# Minibinder substitutions against an archaeal PUA-like domain protein

The target is an archaeal rRNA small subunit methyltransferase F RNA-binding PUA-like domain-containing protein, possibly one domain of it.

Target sequence: MKKYNFLNSREVKKLKEILVNSFGYGLKKDYAYLINENERVFIVNKDISRINLQNLLVDRMGLYFAEYKNTQVRLSKEGAQLLVREAKENNQKVENLVELSKEELKAYFTGQDLEKGIGGENRLVIICYKDEVIGCAKYKDGKILNFLPKIHRGEVILS

Starting binder sequence: MSRVLREATFRVRLGGREYEATVRLEQDGEGRFQVVVDAPAELEERFGDRLPIALIQAFQSGDEPTADAIPPDAADDELVFLRRQ

Predicted structure:
């Protein structure tokens, strides 16, 4: 049995403002936002008519979007991909994108923090490899901190 | 105590087996709106939150695919669900 609370319009607006502050862009499409007891945020499409009926099996799955804790919104991989894709479709830029080298990508997927002096204050970043969004991470004191769950380390993303 | 405002039951097909899942809109003791998804443990273990969130999306629309929307060649590992009247 799983339980979810709807975010109201004020809470959604606040979440979007946090995204604008972190990445310079908040989602424009009108979604319903749900939060579970673990402070994970999921989005569902309010307009069911946009679900492709020819491919019902795939399009019926919802999206894990972010973790929302202590006034911080840390995007999931899929949430970061959605944010970047929507911004591109609207000809807007996403801030705090960080490109990784192949060596950095391999180190990240083996569970390592990255020594990468990108400068600036402690902040969330979206990490990329060859223009592919890898996920959301935290930059602190010359390091990109590894938040990759242990179960995903060394998985499909490297192969 | 929670109060049930709306409820729907879905048939969920996986690997030639059919399962039943229930989605309920509830109002909790603090007056907040909640959605509760009760699905078989096998499906929850396999799909985590992806299944409940997909069912919630179908629940909010009020629309459901007909029985003929299930592809006859759906793979055993594909998840298919229909709202039950």
């Amino acid at each position: 049995m799983k339980k979810y609370n709807f975010l109201n319009s004020r809470e959604v607006k606040k979440l979007k403002e946090i995204l604008v502050n972190s990445f310079g862009y908040g989602l424009k499409k009108d979604y319903a936002y749900l939060i579970n007891e673990n402070e994970r945020v999921f989005i569902v499409n309010k307009d069911i008519s946009r679900i492709n009926l020819q491919n019902l099996l795939v399009d019926r799955m919802g999206l894990y979007f972010a973790e929302y804790k202590n006034t911080q919104v840390r995007l999931s991989k899929e949430g970061a991909q959605l944010l970047v894709r929507e911004a591109k479709e609207n000809n807007q830029k996403v801030e705090n994108l960080v490109e990784l080298s192949k060596e950095e990508l391999k180190a990240y997927f083996t569970g390592q923090d990255l020594e990468k002096g990108i400068g600036g204050e402690n902040r969330l970043v979206i990490i990329c490899y060859k223009d592919e969004v890898i996920g959301c991470a935290k930059y602190k004191d010359g390091k990109i901190l590894n938040f990759l769950p242990k179960i995903h380390r060394g998985e499909v993303i490297l192969s | 105590m929670s109060r049930v405002l709306r409820e729907a039951t879905f048939r969920v097909r996986l690997g030639g087996r059919e399962y039943e899942a229930t989605v309920r809109l509830e109002q909790d003791g603090e007056g907040r709106f909640q959605v509760v998804v009760d699905a078989p443990a096998e499906l929850e273990e396999r799909f985590g939150d992806r299944l409940p969130i997909a069912l919630i999306q179908a629940f909010q629309s009020g629309d459901e695919p007909t029985a003929d929307a299930i592809p006859p060649d759906a793979a055993d590992d594909e998840l298919v669900f229909l709202r039950r009247q």

Every structure and effect reported here is computed, not measured.

## The second helix and its surroundings

The first candidate carries Q57S, and its predicted binding is on par with that of the starting design. In the binder's second helix, Gln57 rests against target Val44, Ile48 and Ile51. The shorter serine only grazes target Val44, Asn45 and Ile48, and the binder shifts position. Glutamine's packing thus appears dispensable in this setting. The starting design remains the best design so far.

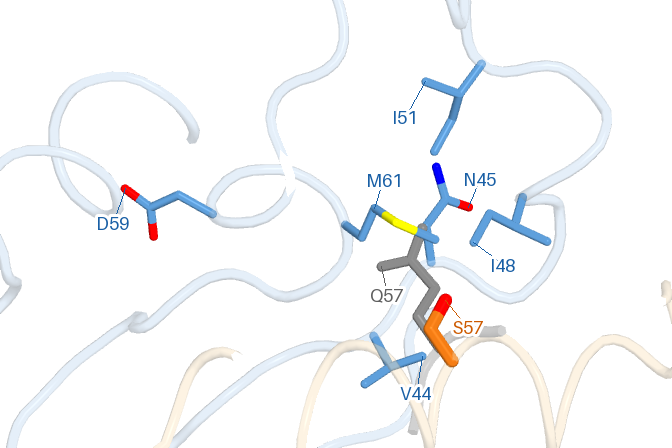
Q57S near target Val44, Asn45, Ile48 and Ile51, with the old side chain gray, the new one orange and target residues blue. Dashes in these pictures mark polar contacts in a single prediction; the description keeps to bonds found in a majority of the models.

Here E44L with I53V lowers predicted binding. In the first helix, binder Glu44 hydrogen-bonds to the backbone of target Met1, whereas leucine cannot and lies against target Lys2. In the second helix, Val53 retains isoleucine's contacts with target Tyr4, Phe42 and Gly62 and adds Leu34, while binder Pro71 reaches target Leu57. The lost hydrogen bond or a looser fit of the smaller valine may outweigh these additions. Neither substitution is kept.

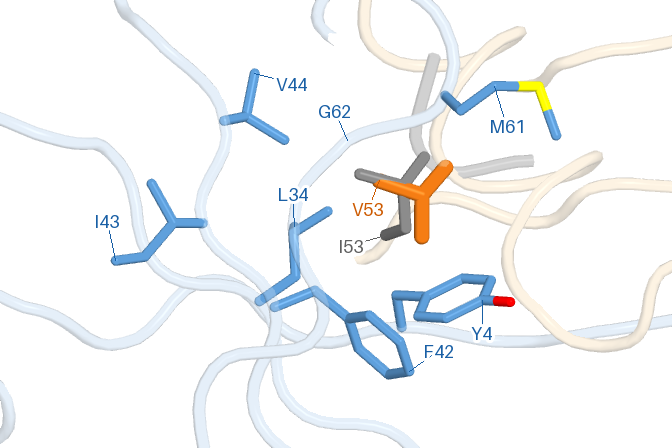
I53V among target Tyr4, Leu34, Phe42 and Gly62.

For R50P with P65S, the predicted consequence for complex formation is a loss. Binder Arg50, in the second helix, brushes target Met61 and Gly62, while proline brushes Leu56 and Leu57. Loop position 65, previously without a steady contact, now skims target Ile48 and Ser49. The binder moves, its Leu79 meeting target Leu53 and its Asp49 losing packing against target Tyr4. Proline lacks a backbone amide hydrogen and may distort the helix, though its effect is not isolated. The pair is dropped.

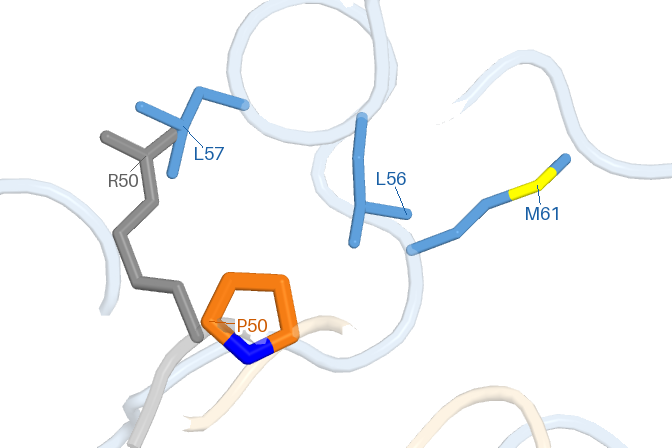
R50P beside target Leu56, Leu57 and Met61.

The I56L candidate is expected to bind far more weakly than the best design so far. From the second helix, Ile56 touches both target Tyr4 and Leu34. Leucine keeps only Leu34, the binder shifts, and binder Asp49 also stops packing against Tyr4. Since the two side chains are equal in size and similarly hydrophobic, shape is the likely cause: isoleucine's branch near the backbone seems to fit beside the tyrosine ring. Ile56 stays.

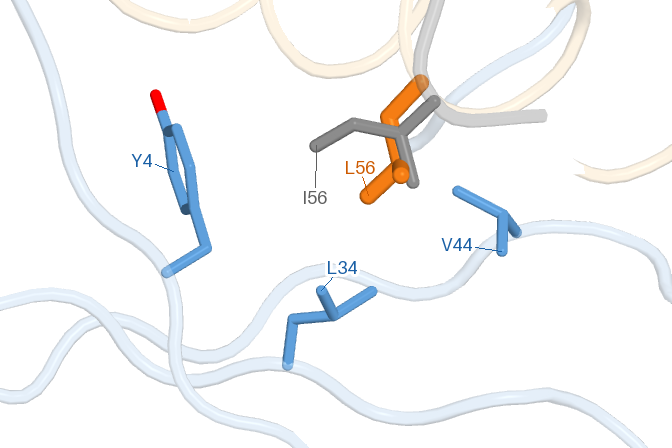
I56L with target Tyr4, Leu34 and Val44.

## The first strand and the helical face

Here R3E raises predicted binding. Position 3 lies in the binder's first strand, where neither arginine nor glutamate makes a steady target contact, so the contacts do not explain the gain. Reversing the charge might suit the lysine-rich target at a distance. This candidate becomes the best design so far.

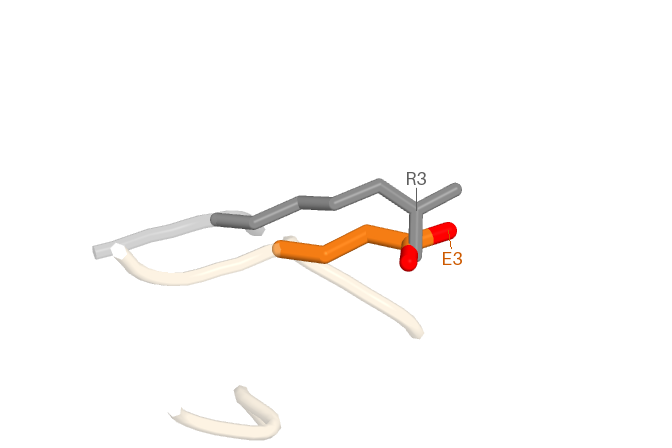
R3E, with no target residue close enough to be drawn.

For E44K with Q57K, the computed consequence is a large loss in binding. Beforehand, binder Glu44 hydrogen-bonds to the backbone of target Met1, and binder Gln57 sits against target Val44 and Ile48. With both lysines, the binder cannot be placed reliably, so there are no new contacts to interpret. Added positive charge near target Lys2 and beside a hydrophobic patch is a plausible burden. Both substitutions are discarded.

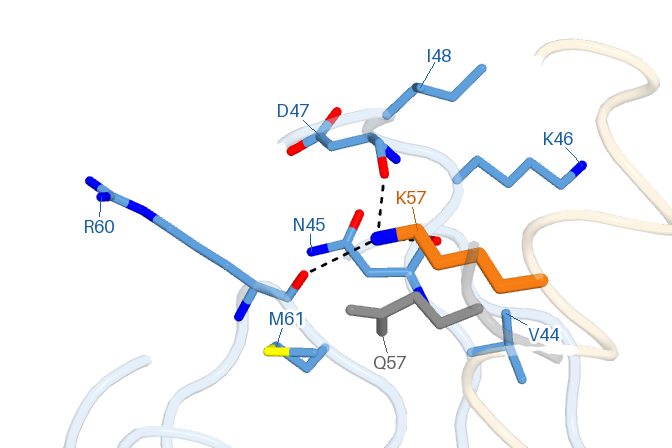
Q57K near target Val44, Asn45, Lys46 and Ile48.

The candidate combining F33L and D49N has weaker predicted binding than the best design so far. In the binder's third strand, Leu33 preserves phenylalanine's backbone hydrogen bond and packing with target Phe6. In the second helix, Asn49 still hydrogen-bonds to target Tyr4 and touches Phe42, but lacks aspartate's packing against Tyr4. That change, along with removal of a negative charge near target Lys2 and Arg40, points tentatively to position 49. The pair is not carried forward.

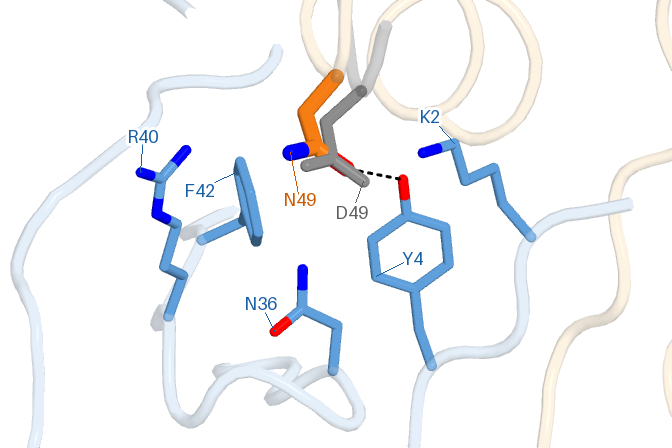
D49N with target Lys2, Tyr4, Asn36, Arg40 and Phe42.

Here Q60M with S61M strengthens modelled binding. Both positions are in the second helix. Where Gln60 touches only target Phe6, Met60 spans target Phe6, Ala32 and Val44. Binder Met61 rests on target Ile48, as serine does, and binder Arg32 gains a hydrogen bond to the backbone of target Phe6. Flexible, nonpolar methionines probably cover this hydrophobic surface better than polar residues, although neither can be credited alone. Both join R3E in the best design so far.

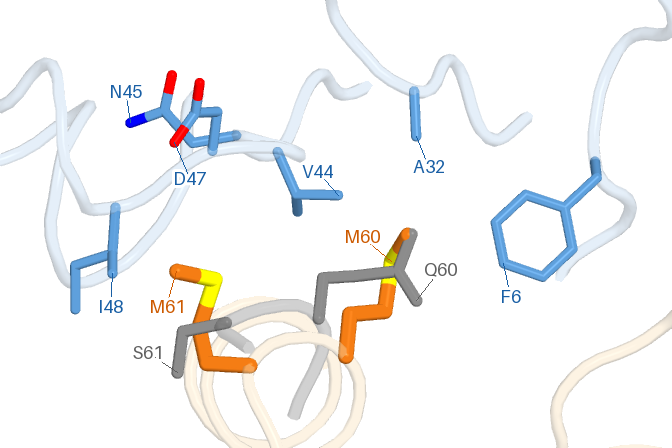
Q60M and S61M near target Phe6, Ala32, Val44 and Ile48.

## The paired strand and the adjoining helix

For V35I, the predicted effect on complex formation is a loss. Like valine, Ile35 in the third strand pairs its backbone with target Tyr4 and leans on target Phe6. Binder Asp49 gains a hydrogen bond to target Asn36, but Phe6 loses both its packing with binder Leu25 and its backbone hydrogen bond from binder Arg32. The extra carbon may crowd the space around Phe6 and displace these neighbours. The substitution is dropped.

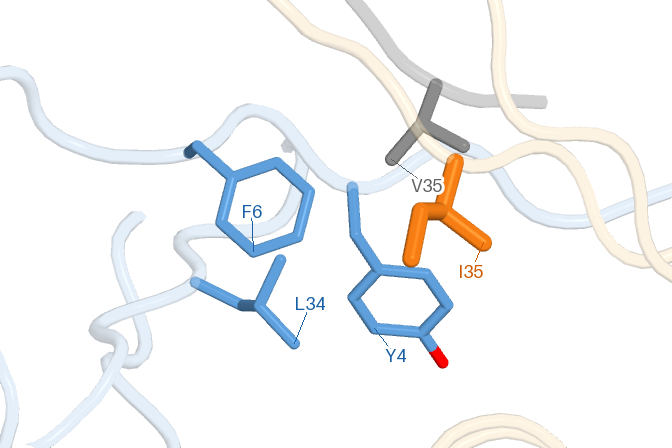
V35I beside target Tyr4, Phe6 and Leu34.

The candidate with V37A and Q57L is predicted to bind far more weakly than the best design so far. Binder Val37, in the third strand, pairs its backbone with target Lys2. Binder Gln57 contacts target Val44, Asn45, Arg60 and Met61 and hydrogen-bonds to the Asn45 backbone. After the substitutions, no dependable arrangement of the complex emerges. Alanine favors strands less than valine does, and leucine cannot supply the side-chain hydrogen bond, so either could contribute. Neither is kept.

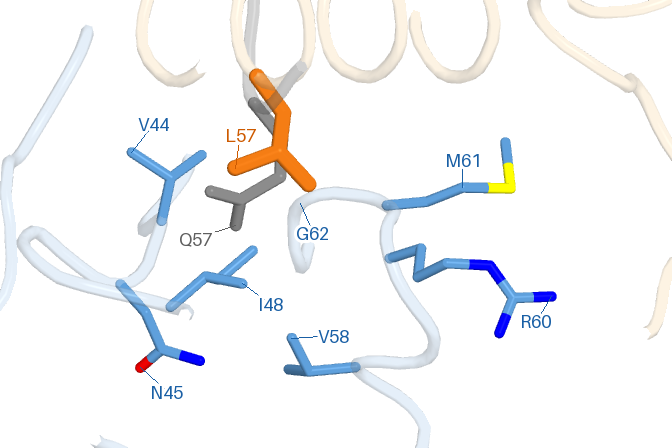
Q57L among target Val44, Asn45, Arg60 and Met61.

Here F33L, Q34S, V35A and P52N together raise predicted binding. The third-strand contacts persist with smaller side chains: Leu33 pairs with and rests on target Phe6, Ser34 touches target Lys3 and hydrogen-bonds to Asn5, and Ala35 pairs with target Tyr4 and touches Phe6. In the second helix, Pro52 lies against target Lys2 and Tyr4, whereas Asn52 gives up Lys2 and adds a hydrogen bond to Tyr4. Binder Arg32 gains packing with target Asn5, and binder Glu44 trades its bond to the target Met1 backbone for contact with Lys2.

The new hydrogen bond and reduced crowding at Phe6 are both plausible contributors, but no substitution is isolated. F33L also occurs in the earlier, unfavorable pair with D49N, so its own effect is unclear. All four enter the best design so far.

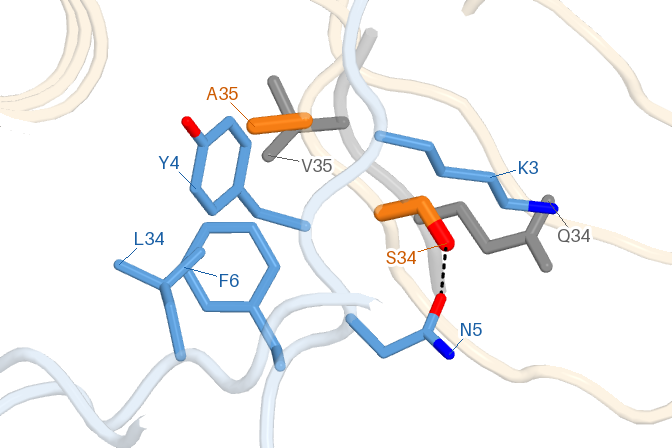
V35A and Q34S alongside target Lys3, Tyr4, Asn5 and Phe6.

For R32L, I53F, A54G and Q57L together, the expected consequence is a large loss in binding. In the third strand, Leu32 still touches target Asn5 but forfeits arginine's salt bridge to target Glu11 and hydrogen bond to the Phe6 backbone. In the second helix, the bulkier Phe53 adds target Val44 to isoleucine's contacts, while Gly54 loses alanine's contact with target Met61. Leu57 keeps target Val44 but exchanges Met61 and the Asn45 hydrogen bond for Lys46 and Ile48, and the binder shifts. Lost polar anchors, crowding and a helix loosened by glycine could all contribute. The set is discarded.

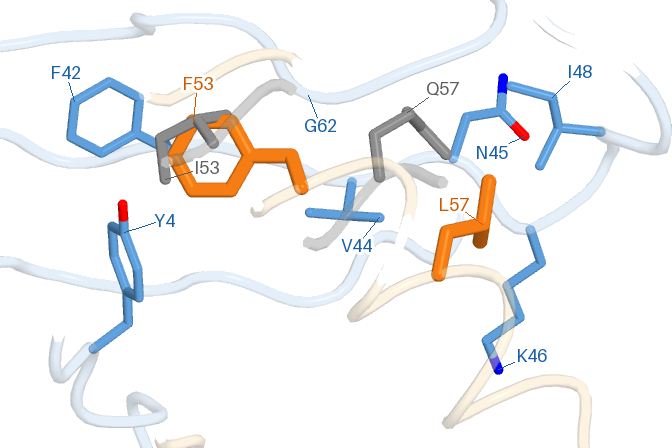
I53F and Q57L with target Tyr4, Phe42, Val44 and Ile48.

## Loops at the rim

The candidate carrying A69V and D73N has predicted binding on par with the best design so far. Neither binder loop position holds a steady target contact before or after, which may be why extra bulk at one and a lost charge at the other matter little. They are not adopted.

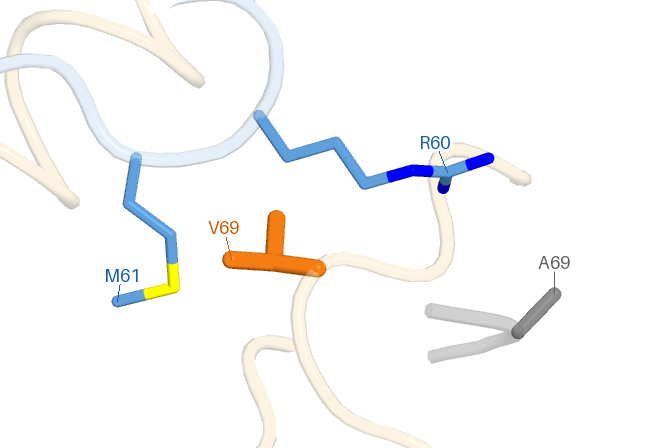
A69V near target Arg60 and Met61, with the old binder laid onto the new pose.

Here V12L with P71L keeps computed binding steady. Position 12 in the first strand and position 71 in a loop lack lasting target contacts with either residue. Binder Pro72 now meets target Met61, apparently too small an addition to matter. The best design so far is unchanged.

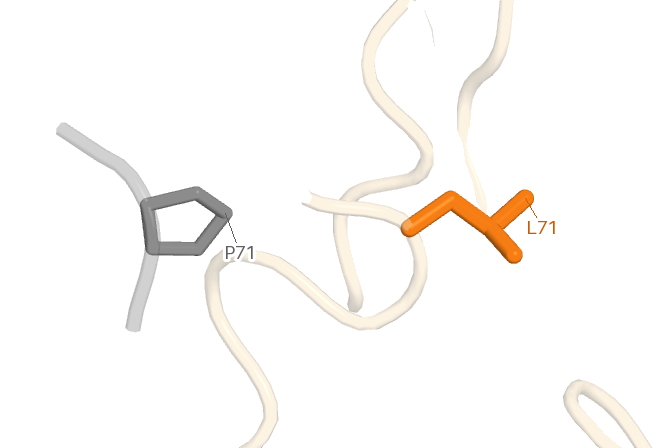
P71L, with the old binder laid onto the new pose and no target residue near enough to be drawn.

For E64R, the prediction is essentially no difference in complex formation. Binder Glu64, in a loop, has no steady contact, while the longer arginine reaches target Ile48. Binder Met61 already contacts that residue, so a further partner may add little. Glu64 is retained.

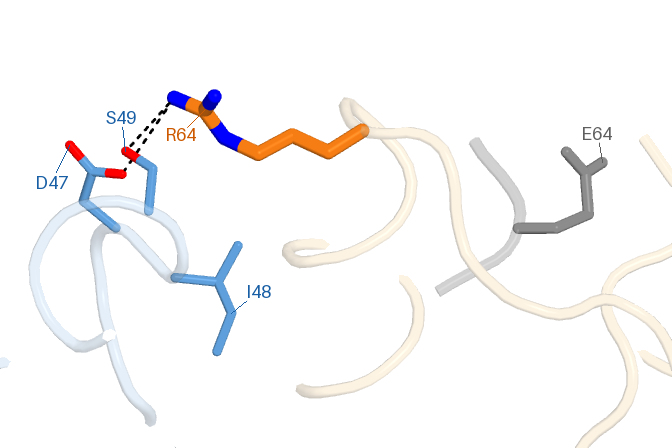
E64R near target Asp47, Ile48 and Ser49, with the old binder laid onto the new pose.

## The whole interface

The best design overall carries R3E, F33L, Q34S, V35A, P52N, Q60M and S61M. Its predicted binding is far stronger than that of the starting design, and its interface is modelled with confidence.

Final binder sequence: MSEVLREATFRVRLGGREYEATVRLEQDGEGRLSAVVDAPAELEERFGDRLNIALIQAFMMGDEPTADAIPPDAADDELVFLRRQ

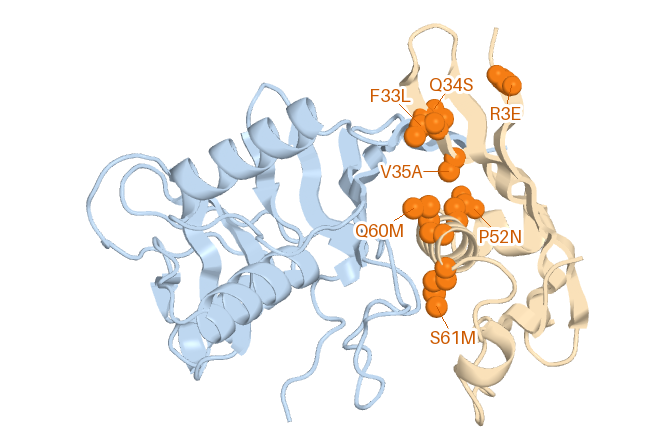
The final complex, with the target pale blue, the binder pale orange and side chains that differ from the start as orange spheres.

The predictions favor a binder strand that pairs through positions 33, 35 and 37 with the backbone of target Phe6, Tyr4 and Lys2. The preferred combination has leucine at 33, small side chains at 34 and 35, and valine at 37, with Arg32 bonding to target Glu11 and the Phe6 backbone.

Beside that strand, they favor a helix that combines polar and hydrophobic contacts. Binder Asp49 and Asn52 hydrogen-bond to target Tyr4, while Ile53 and Ile56 fit against it and its neighbours Phe42 and Leu34. Binder Ala54 meets target Met61, and methionines at binder positions 60 and 61 cover target Phe6, Ala32, Val44 and Ile48. Position 57 takes a neutral polar residue, glutamine or, in the starting design, serine. Away from the interface, glutamate is preferred to arginine at position 3, while the loop substitutions at 64, 69, 71 and 73 offer little.

The clearest things to avoid in the binder are leucine at 56 and the extra bulk of isoleucine at 35, each tested alone. Combined substitutions also argue, less directly, against lysine or leucine at 57, proline or glycine in the second helix, and giving up Arg32, Val37, Glu44, Asp49 or Ile53.